# Nanobody substitutions against a Bacillaceae transposase zinc-finger protein

This site asks a binder to handle a row of positively charged side chains, satisfy exposed strand backbone and cover a neighbouring hydrophobic patch, all with flexible loops. The target is a Bacillaceae protein containing the transposase IS204/IS1001/IS1096/IS1165 zinc-finger domain. Every structure here is computed, and each reported effect reflects how the modelled interface rates, with nothing measured.

Target sequence: MLTNMLNLPNFIILDMMESEDDYRFLVETILTPPSHCPKCGAIPNLYKHGKKVQLFVDLPMHAKRVGIYVKRRRYKCRECNGTFFEDLIDMDVSRSVTNRLIDWIKEASHGTKHL

Starting nanobody: QVQLQESGGGLVQAGGSLRLSCAASGNILIILAMGWYRQAPGKERELVASITDDGRTNYADSVKGRFTISRDNAKNTVYLQMNSLKPEDTAVYYCAAGPQVGYYEGGLREEEWDYWGQGTQVTVSS

Co-folded model of the target and the binder:
Amino acid sequence: MLTNMLNLPNFIILDMMESEDDYRFLVETILTPPSHCPKCGAIPNLYKHGKKVQLFVDLPMHAKRVGIYVKRRRYKCRECNGTFFEDLIDMDVSRSVTNRLIDWIKEASHGTKHL
Amino acid sequence: QVQLQESGGGLVQAGGSLRLSCAASGNILIILAMGWYRQAPGKERELVASITDDGRTNYADSVKGRFTISRDNAKNTVYLQMNSLKPEDTAVYYCAAGPQVGYYEGGLREEEWDYWGQGTQVTVSS
């Protein structure tokens, strides 16, 4: 897409849907395949091993909830037979949220406000 | 979340052809794979064919060369063209869809598909 509505430059927007209460974006990372296996360090014995969609919650937009479906690629290492998903910049994978949502929550809770 | 609607089933004579359709609606962004399963009376449900978002296909050995799976992304619809039908192809055919793709031979296992249609009957008479 020519316009990045999300301001997440490490992702390409593939599609989107809008409903009454939600925006949903389908994205993939622009990052290249990893240069080494994170489990055993081997290079270049990685090959594609499937994909899945994972939902990440982001900051609201125009009073609607924002969800980002990341099409995450999985790799298999031929040396150790381990599998792993590609890393994502701007995402907290374990919490399934964007890092900027986490940052916004921390700022709200740490008293930069006089509330 | 995702709804699947099959069509195109029916009765056909052996050697004939049918084309099944499965239209997806709802949250279609998450669909990375679609496929067809079938279940004959008294038998386990088995994979017939599957197709991924990037067009990779997989077929059961029993249908290779006779059946073709294809996808129309503009209509969010998958098709199963069934040629040279045999009485043993008689079954209820189910459309399936899911948010993941297997990369190995055979694709996804049955439990890995998140969404299923209601099924359409295909009957092949001798």

Numbering runs sequentially along each chain, without an antibody scheme. Initially, the binder's CDR1 (positions 27–32) covers the patch around target Met17, Val53 and Tyr69. CDR2 (53 and 54) meets target Lys51 and Lys71, while CDR3 (99 onward) follows the target strand from Lys48 to Val53. All substitutions are in the binder, and each variant is compared with the baseline, the best design so far.

## V101T

Val101 in CDR3 rests against target Lys51 and shares a backbone hydrogen bond with it. Threonine is predicted to strengthen binding and enters the baseline.

Thr101 keeps that bond and adds one from its side chain to the Lys51 backbone. A hydroxyl on a valine-sized residue probably suits the exposed strand edge, even though binder Asp53 loses its salt bridge to Lys51.

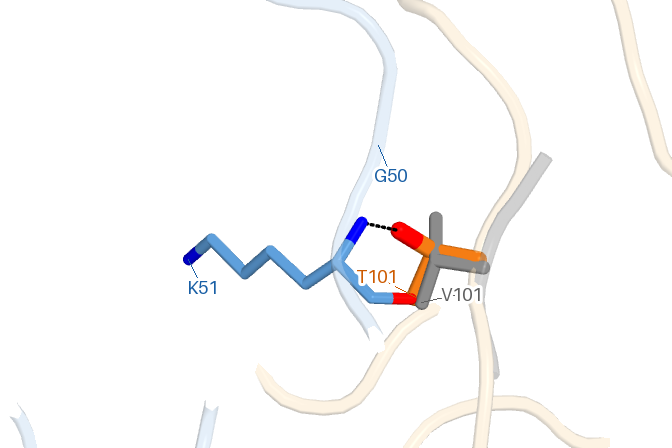
V101T beside target Gly50 and Lys51, with the old side chain gray, the new one orange and target residues blue. Only one of the repeated predictions is pictured each time, with dashes for its possible hydrogen bonds; the text follows the consensus of the predictions, so the two can differ.

## D53Q + D54S + T101F

Asp53 and Asp54 form salt bridges with target Lys71 and Lys51, respectively, and Thr101 bonds to the Lys51 backbone. Predicted affinity is much lower.

The variant cannot be placed reliably on the target. Removing both CDR2 charges and the threonine hydroxyl may leave this basic stretch with too few polar partners.

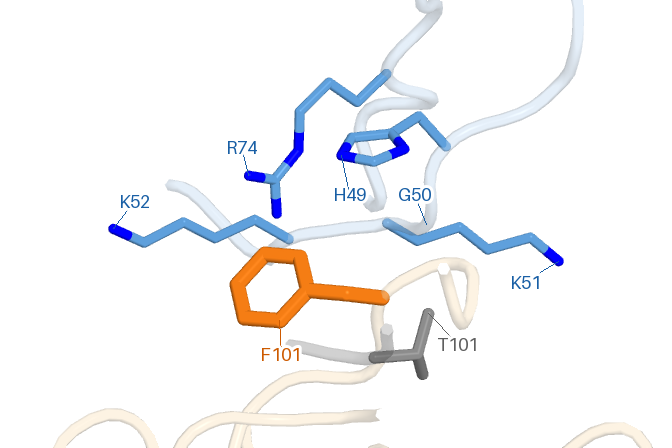
T101F near target His49, Gly50, Lys51, Lys52 and Arg74, with the variant laid onto the baseline pose.

## L29M + P99I + T101Y

Leu29 lies against target Asp15, Met16, Met17, Arg24 and Tyr69. Pro99 touches target Val53 and pairs with its backbone, while Thr101 bonds to target Lys51. The combination is expected to enhance affinity, and all three are carried forward.

Met29 trades target Met16 for Leu26, and Ile99 keeps only the backbone bond. Tyr101 retains the Lys51 backbone pairing, covers target Gly50 and Lys51, and bonds through its backbone to target Arg74. Binder Asp53 takes over the Lys51 salt bridge from Asp54. A flexible methionine and a broad ring plausibly fit these surfaces better, but their contributions cannot be separated.

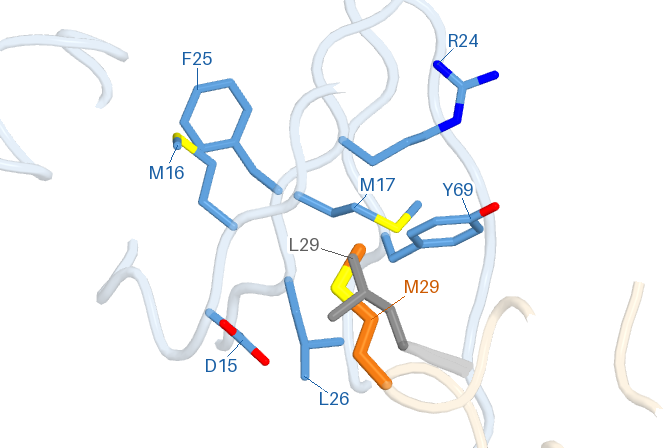
L29M among target Asp15, Met16, Met17, Arg24, Leu26 and Tyr69.

## N27L

Asn27 in CDR1 hydrogen-bonds to target Tyr69. Leucine here is predicted to weaken binding.

Leu27 finds no lasting contact, and binder Ile30 shifts from target Tyr69 to Leu26. The asparagine amide likely anchors this loop in a way that a hydrocarbon side chain cannot.

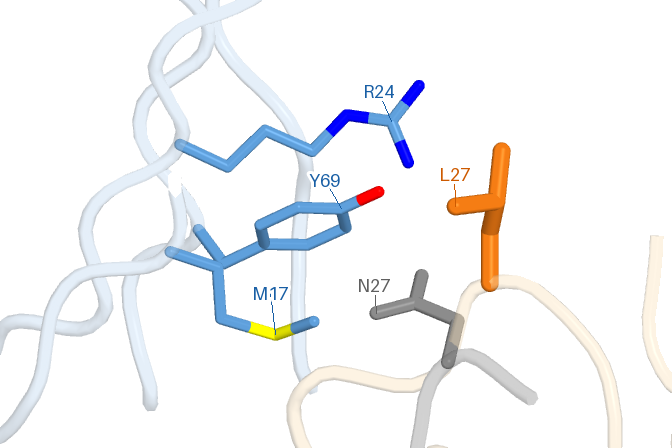
N27L near target Met17, Arg24 and Tyr69.

## D54E + I99M + Y103A + Y104M

Asp54 grazes target Lys51, and Ile99 pairs with the target Val53 backbone. Tyr103 contacts target Lys48 and His49, and Tyr104 also meets His49. The set is predicted to be deleterious.

Glu54 gains a Lys51 salt bridge as binder Asp53 loses its own, and Met99 preserves the backbone bond. Ala103 touches only His49, while Met104 disengages. Giving up both rings without new polar contacts there may explain the decline.

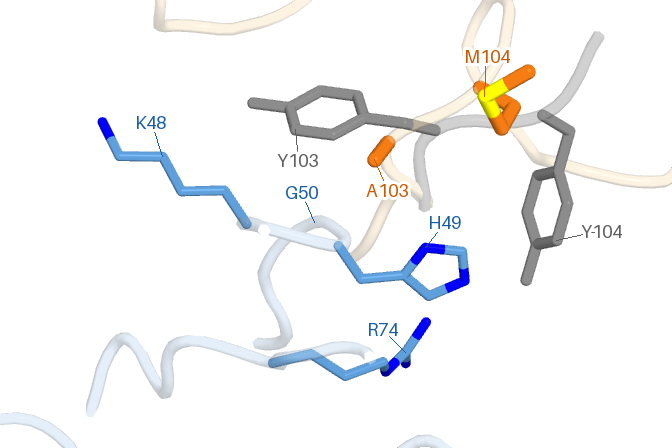
Y103A + Y104M near target Lys48, His49, Gly50 and Arg74.

## I30T + D54S + Y103F + E112I

Ile30 sits on target Val53 and Tyr69, Asp54 brushes target Lys51, and Tyr103 meets target Lys48 and His49. Glu112 in CDR3 forms a salt bridge with target Arg74. These changes are expected to reduce affinity sharply.

Thr30 keeps both partners, and Phe103 contacts target His49 and Gly50, with a backbone bond to His49. Ser54 and Ile112 make no stable contact. Losing two acids beside a basic surface is a likely cost, perhaps compounded by a more polar residue at 30.

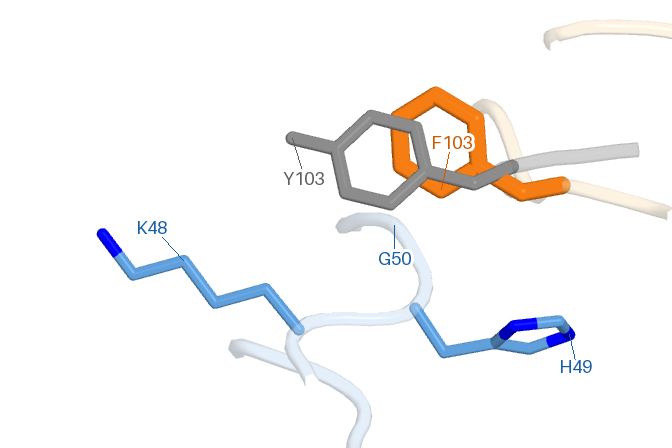
Y103F beside target Lys48, His49 and Gly50.

## M29L + I99L + Y101V + Y103V

Met29 covers the patch around target Met17, while Ile99, Tyr101 and Tyr103 line the target strand from Val53 back to Lys48. Binding is predicted to weaken greatly.

No dependable pose emerges. Shrinking both tyrosines could strip surface from CDR3, but Leu29 and Val101 both occur in the starting design, so the cause is uncertain.

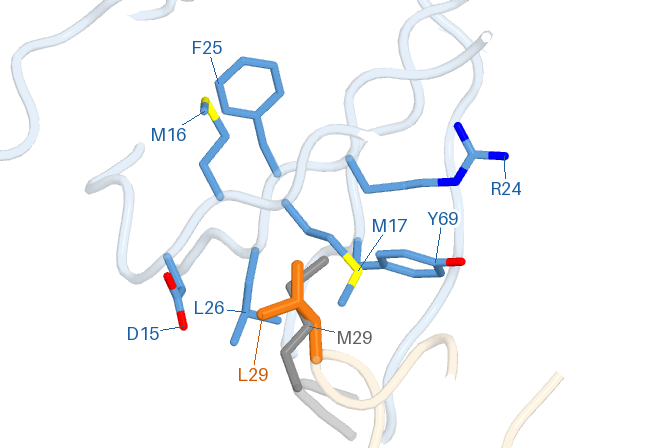
M29L among target Asp15, Met17, Arg24, Leu26 and Tyr69.

## I30F + L32D + Y101A + G102D

Ile30 contacts target Val53 and Tyr69, and Leu32 nestles among target Lys51, Lys52, Val53 and Lys71. Tyr101 covers target Gly50 and Lys51, while Gly102 skims target His49, Gly50 and Arg74. Predicted affinity falls steeply.

The complex is too uncertain to assign contacts. Lysines have long hydrocarbon stems, so position 32 may need nonpolar packing despite the surrounding charge. Any of the other substitutions could also contribute.

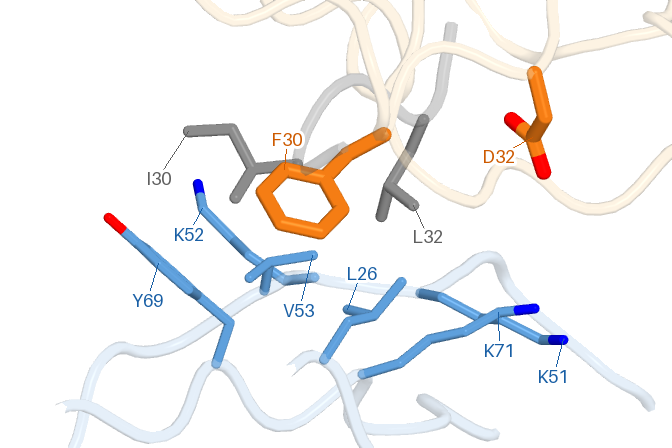
I30F + L32D near target Leu26, Lys51, Val53, Tyr69 and Lys71.

## Y101P + Y104E + E112S

Tyr101 pairs with the target Lys51 backbone, Tyr104 touches target His49, and Glu112 bridges to target Arg74. This variant is predicted to be strongly deleterious.

Its position on the target is unresolved. Proline has no backbone NH and could disrupt the strand pairing, while serine gives up the charge that engages Arg74.

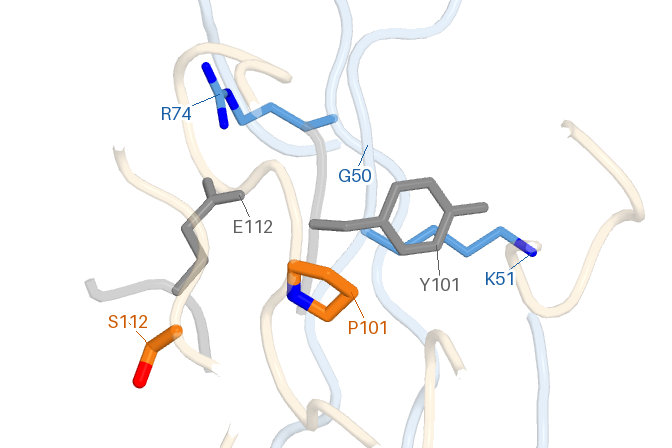
Y101P + E112S near target Gly50, Lys51 and Arg74.

## N27H + L32S + Y101R + Y103R

Asn27 bonds to target Tyr69, Leu32 sits between target Val53 and the nearby lysines, and the two tyrosines cover the strand from target Lys48 to Lys51. A large reduction in affinity is expected.

No well-defined complex results. The added arginines probably repel the basic strand, and serine offers little of leucine's packing surface.

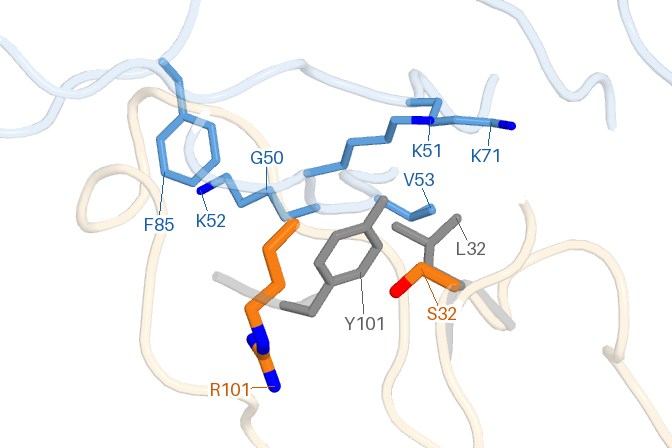
Y101R + L32S near target Gly50, Lys51, Val53 and Lys71, with the variant laid onto the baseline pose.

## M29D + I30L + D53Y + I99D

Met29 and Ile30 flank target Tyr69, Asp53 bridges to target Lys51 and Lys71, and Ile99 pairs with target Val53. Predicted affinity is far lower.

The nanobody moves to another surface. Asp29 forms a salt bridge with target Lys106, Leu30 meets target Arg95, Ile102 and Ile105, Tyr53 touches that same Ile105, and Asp99 grazes Arg95. Putting charge on the hydrophobic patch while removing it from CDR2 likely undermines the original fit.

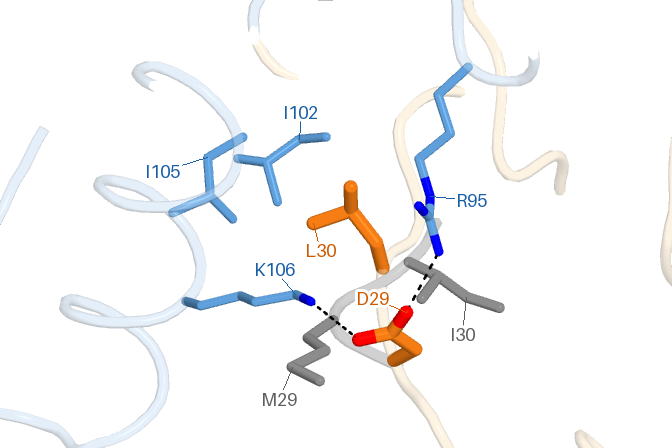
M29D + I30L near target Arg95, Ile102, Ile105 and Lys106, with the baseline binder laid onto the new pose.

## D53T + D54Y + Y103H

Asp53 engages target Lys51 and Lys71, Asp54 lies at the edge of Lys51, and Tyr103 contacts target Lys48 and His49. The substitutions are predicted to weaken binding severely.

The binder's placement is again doubtful. As with D53Q + D54S + T101F, both CDR2 acids are gone, which suggests that the lysines need a countercharge.

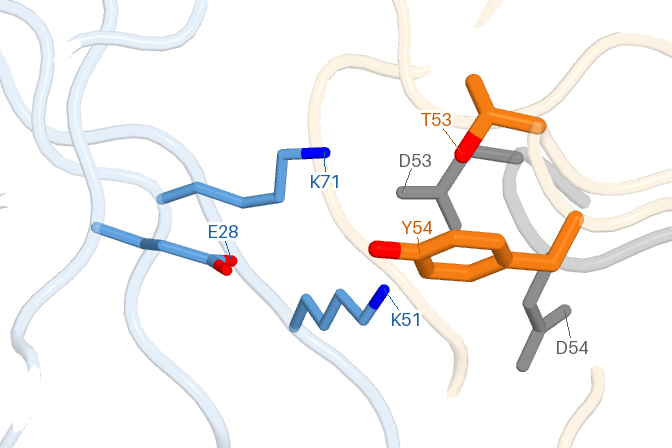
D54Y + D53T near target Glu28, Lys51 and Lys71, with the variant laid onto the baseline pose.

## G102L

Gly102 makes only glancing contact with target His49, Gly50 and Arg74. Leucine is expected to reduce affinity.

Leu102 leans on Arg74 alone, and binder Asp53 loses its salt bridge to target Lys51. The branched side chain may nudge the loops without adding enough contact to compensate.

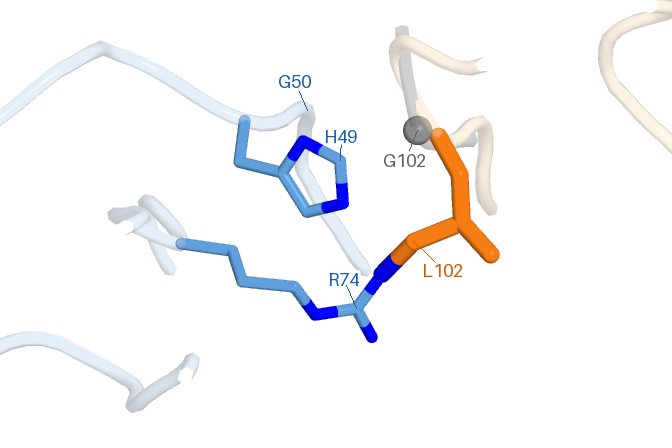
G102L beside target His49, Gly50 and Arg74.

## M29P + I99L + Y101T

Met29 spans target Asp15, Met17, Arg24, Leu26 and Tyr69, while Ile99 and Tyr101 pair with target Val53 and Lys51. Together, the changes are predicted to be highly deleterious.

Leu99 and Thr101 preserve the backbone bonds, but Pro29 only brushes Tyr69. Binder Asn27 loses its Tyr69 bond, and binder Leu32 leaves target Lys71. The weakened CDR1 contact is the likeliest cause, and a new bond from binder Gln100 to target Arg74 does not offset it.

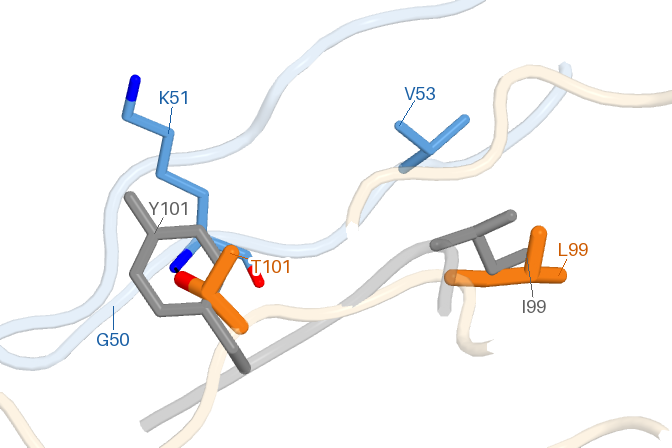
Y101T + I99L beside target Gly50, Lys51 and Val53.

## D53E + G102Y + Y103S + Y104D

Asp53 bridges to target Lys51 and Lys71, and Gly102 skims target His49, Gly50 and Arg74. Tyr103 and Tyr104 both touch His49, with Tyr103 also reaching target Lys48. Predicted affinity is higher, and all four substitutions join the baseline.

Glu53 keeps both salt bridges. Tyr102 rests against His49 and Arg74, Ser103 bonds to the Gly50 backbone, and Asp104 gains a salt bridge with target Lys76. Elsewhere, binder Gln100 bonds to Arg74 and binder Met29 reaches target Met16. A flat ring, a small hydroxyl and an extra acid appear to complement this basic corner, though none is tested alone.

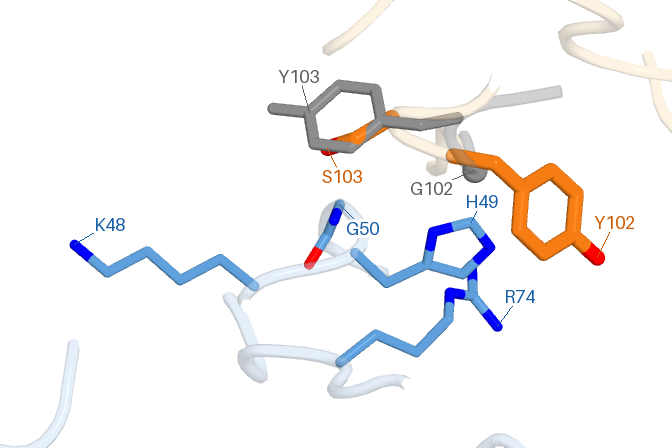
Y103S + G102Y near target Lys48, His49, Gly50 and Arg74.

## I99P + Y102F + S103W

Ile99 pairs with target Val53, Tyr102 contacts target His49 and Arg74, and Ser103 bonds to the target Gly50 backbone. This combination is predicted to weaken binding.

Pro99 keeps the pairing and adds contact with Val53, but Phe102 touches only Arg74. Trp103 covers His49 and Gly50, exchanging the serine's bond for a backbone bond to His49. Binder Met29 also loses target Arg24 and Leu26, suggesting that the altered CDR3 shifts the wider interface.

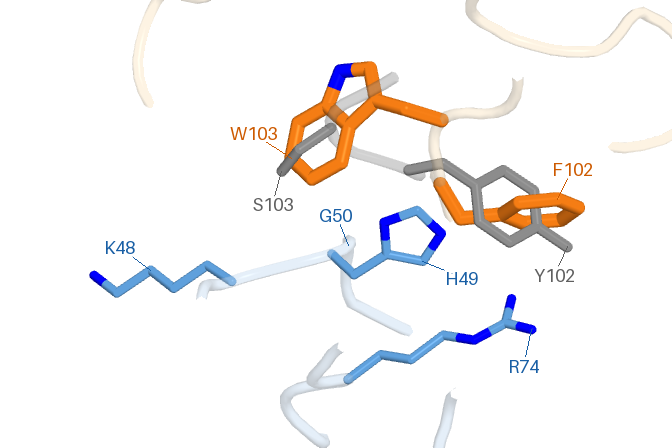
Y102F + S103W near target Lys48, His49, Gly50 and Arg74.

## M29L + E53D + S103V + D104Y

Met29 covers the hydrophobic patch, Glu53 engages target Lys51 and Lys71, Ser103 bonds to target Gly50, and Asp104 bridges to target Lys76. Affinity is expected to drop substantially.

Asp53 retains both salt bridges, but Leu29 loses target Met16, Arg24 and Leu26. Val103 contacts target His49 without the Gly50 bond, and Tyr104 has no persistent partner. Losses at both ends of the interface probably add up.

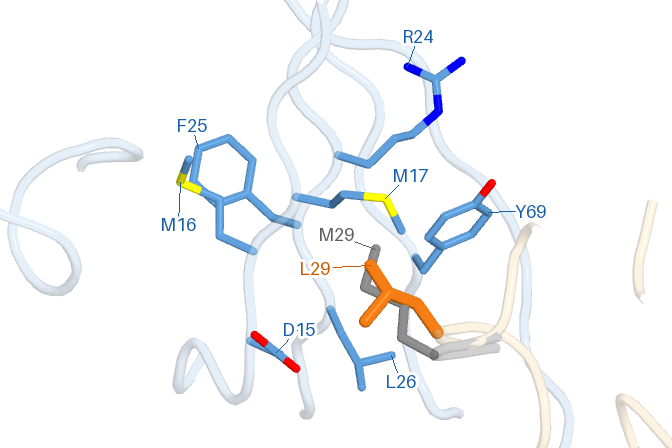
M29L among target Asp15, Met16, Met17, Arg24, Leu26 and Tyr69.

## What the predictions favor

The best design is L29M + D53E + P99I + V101Y + G102Y + Y103S + Y104D relative to the start. Its interface is modelled with confidence, and its predicted affinity is far higher.

Final nanobody: QVQLQESGGGLVQAGGSLRLSCAASGNIMIILAMGWYRQAPGKERELVASITEDGRTNYADSVKGRFTISRDNAKNTVYLQMNSLKPEDTAVYYCAAGIQYYSDEGGLREEEWDYWGQGTQVTVSS

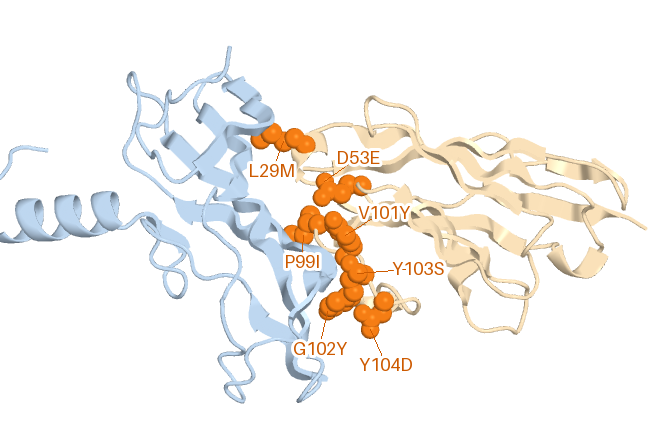
The final complex, with the target pale blue, the binder pale orange and side chains that differ from the start as orange spheres.

In CDR1, the predictions favor a hydrogen-bonding Asn27 at target Tyr69, a flexible Met29 across the patch, and nonpolar Ile30 and Leu32 around target Val53. CDR2 position 53 is best kept acidic to engage target Lys51 and Lys71.

In CDR3, the favored designs preserve backbone bonds from positions 99 and 101 to target Val53 and Lys51. The best arrangement has tyrosines at 101 and 102, a small hydroxyl at 103 and an acid at 104 facing target Lys76, and it retains Glu112.

Leucine at 27 or 102 is disfavored on its own. Evidence from combined substitutions also argues against removing acids, adding arginines along the basic strand, placing proline at 29 or 101, and making the hydrophobic CDR1 positions polar or charged.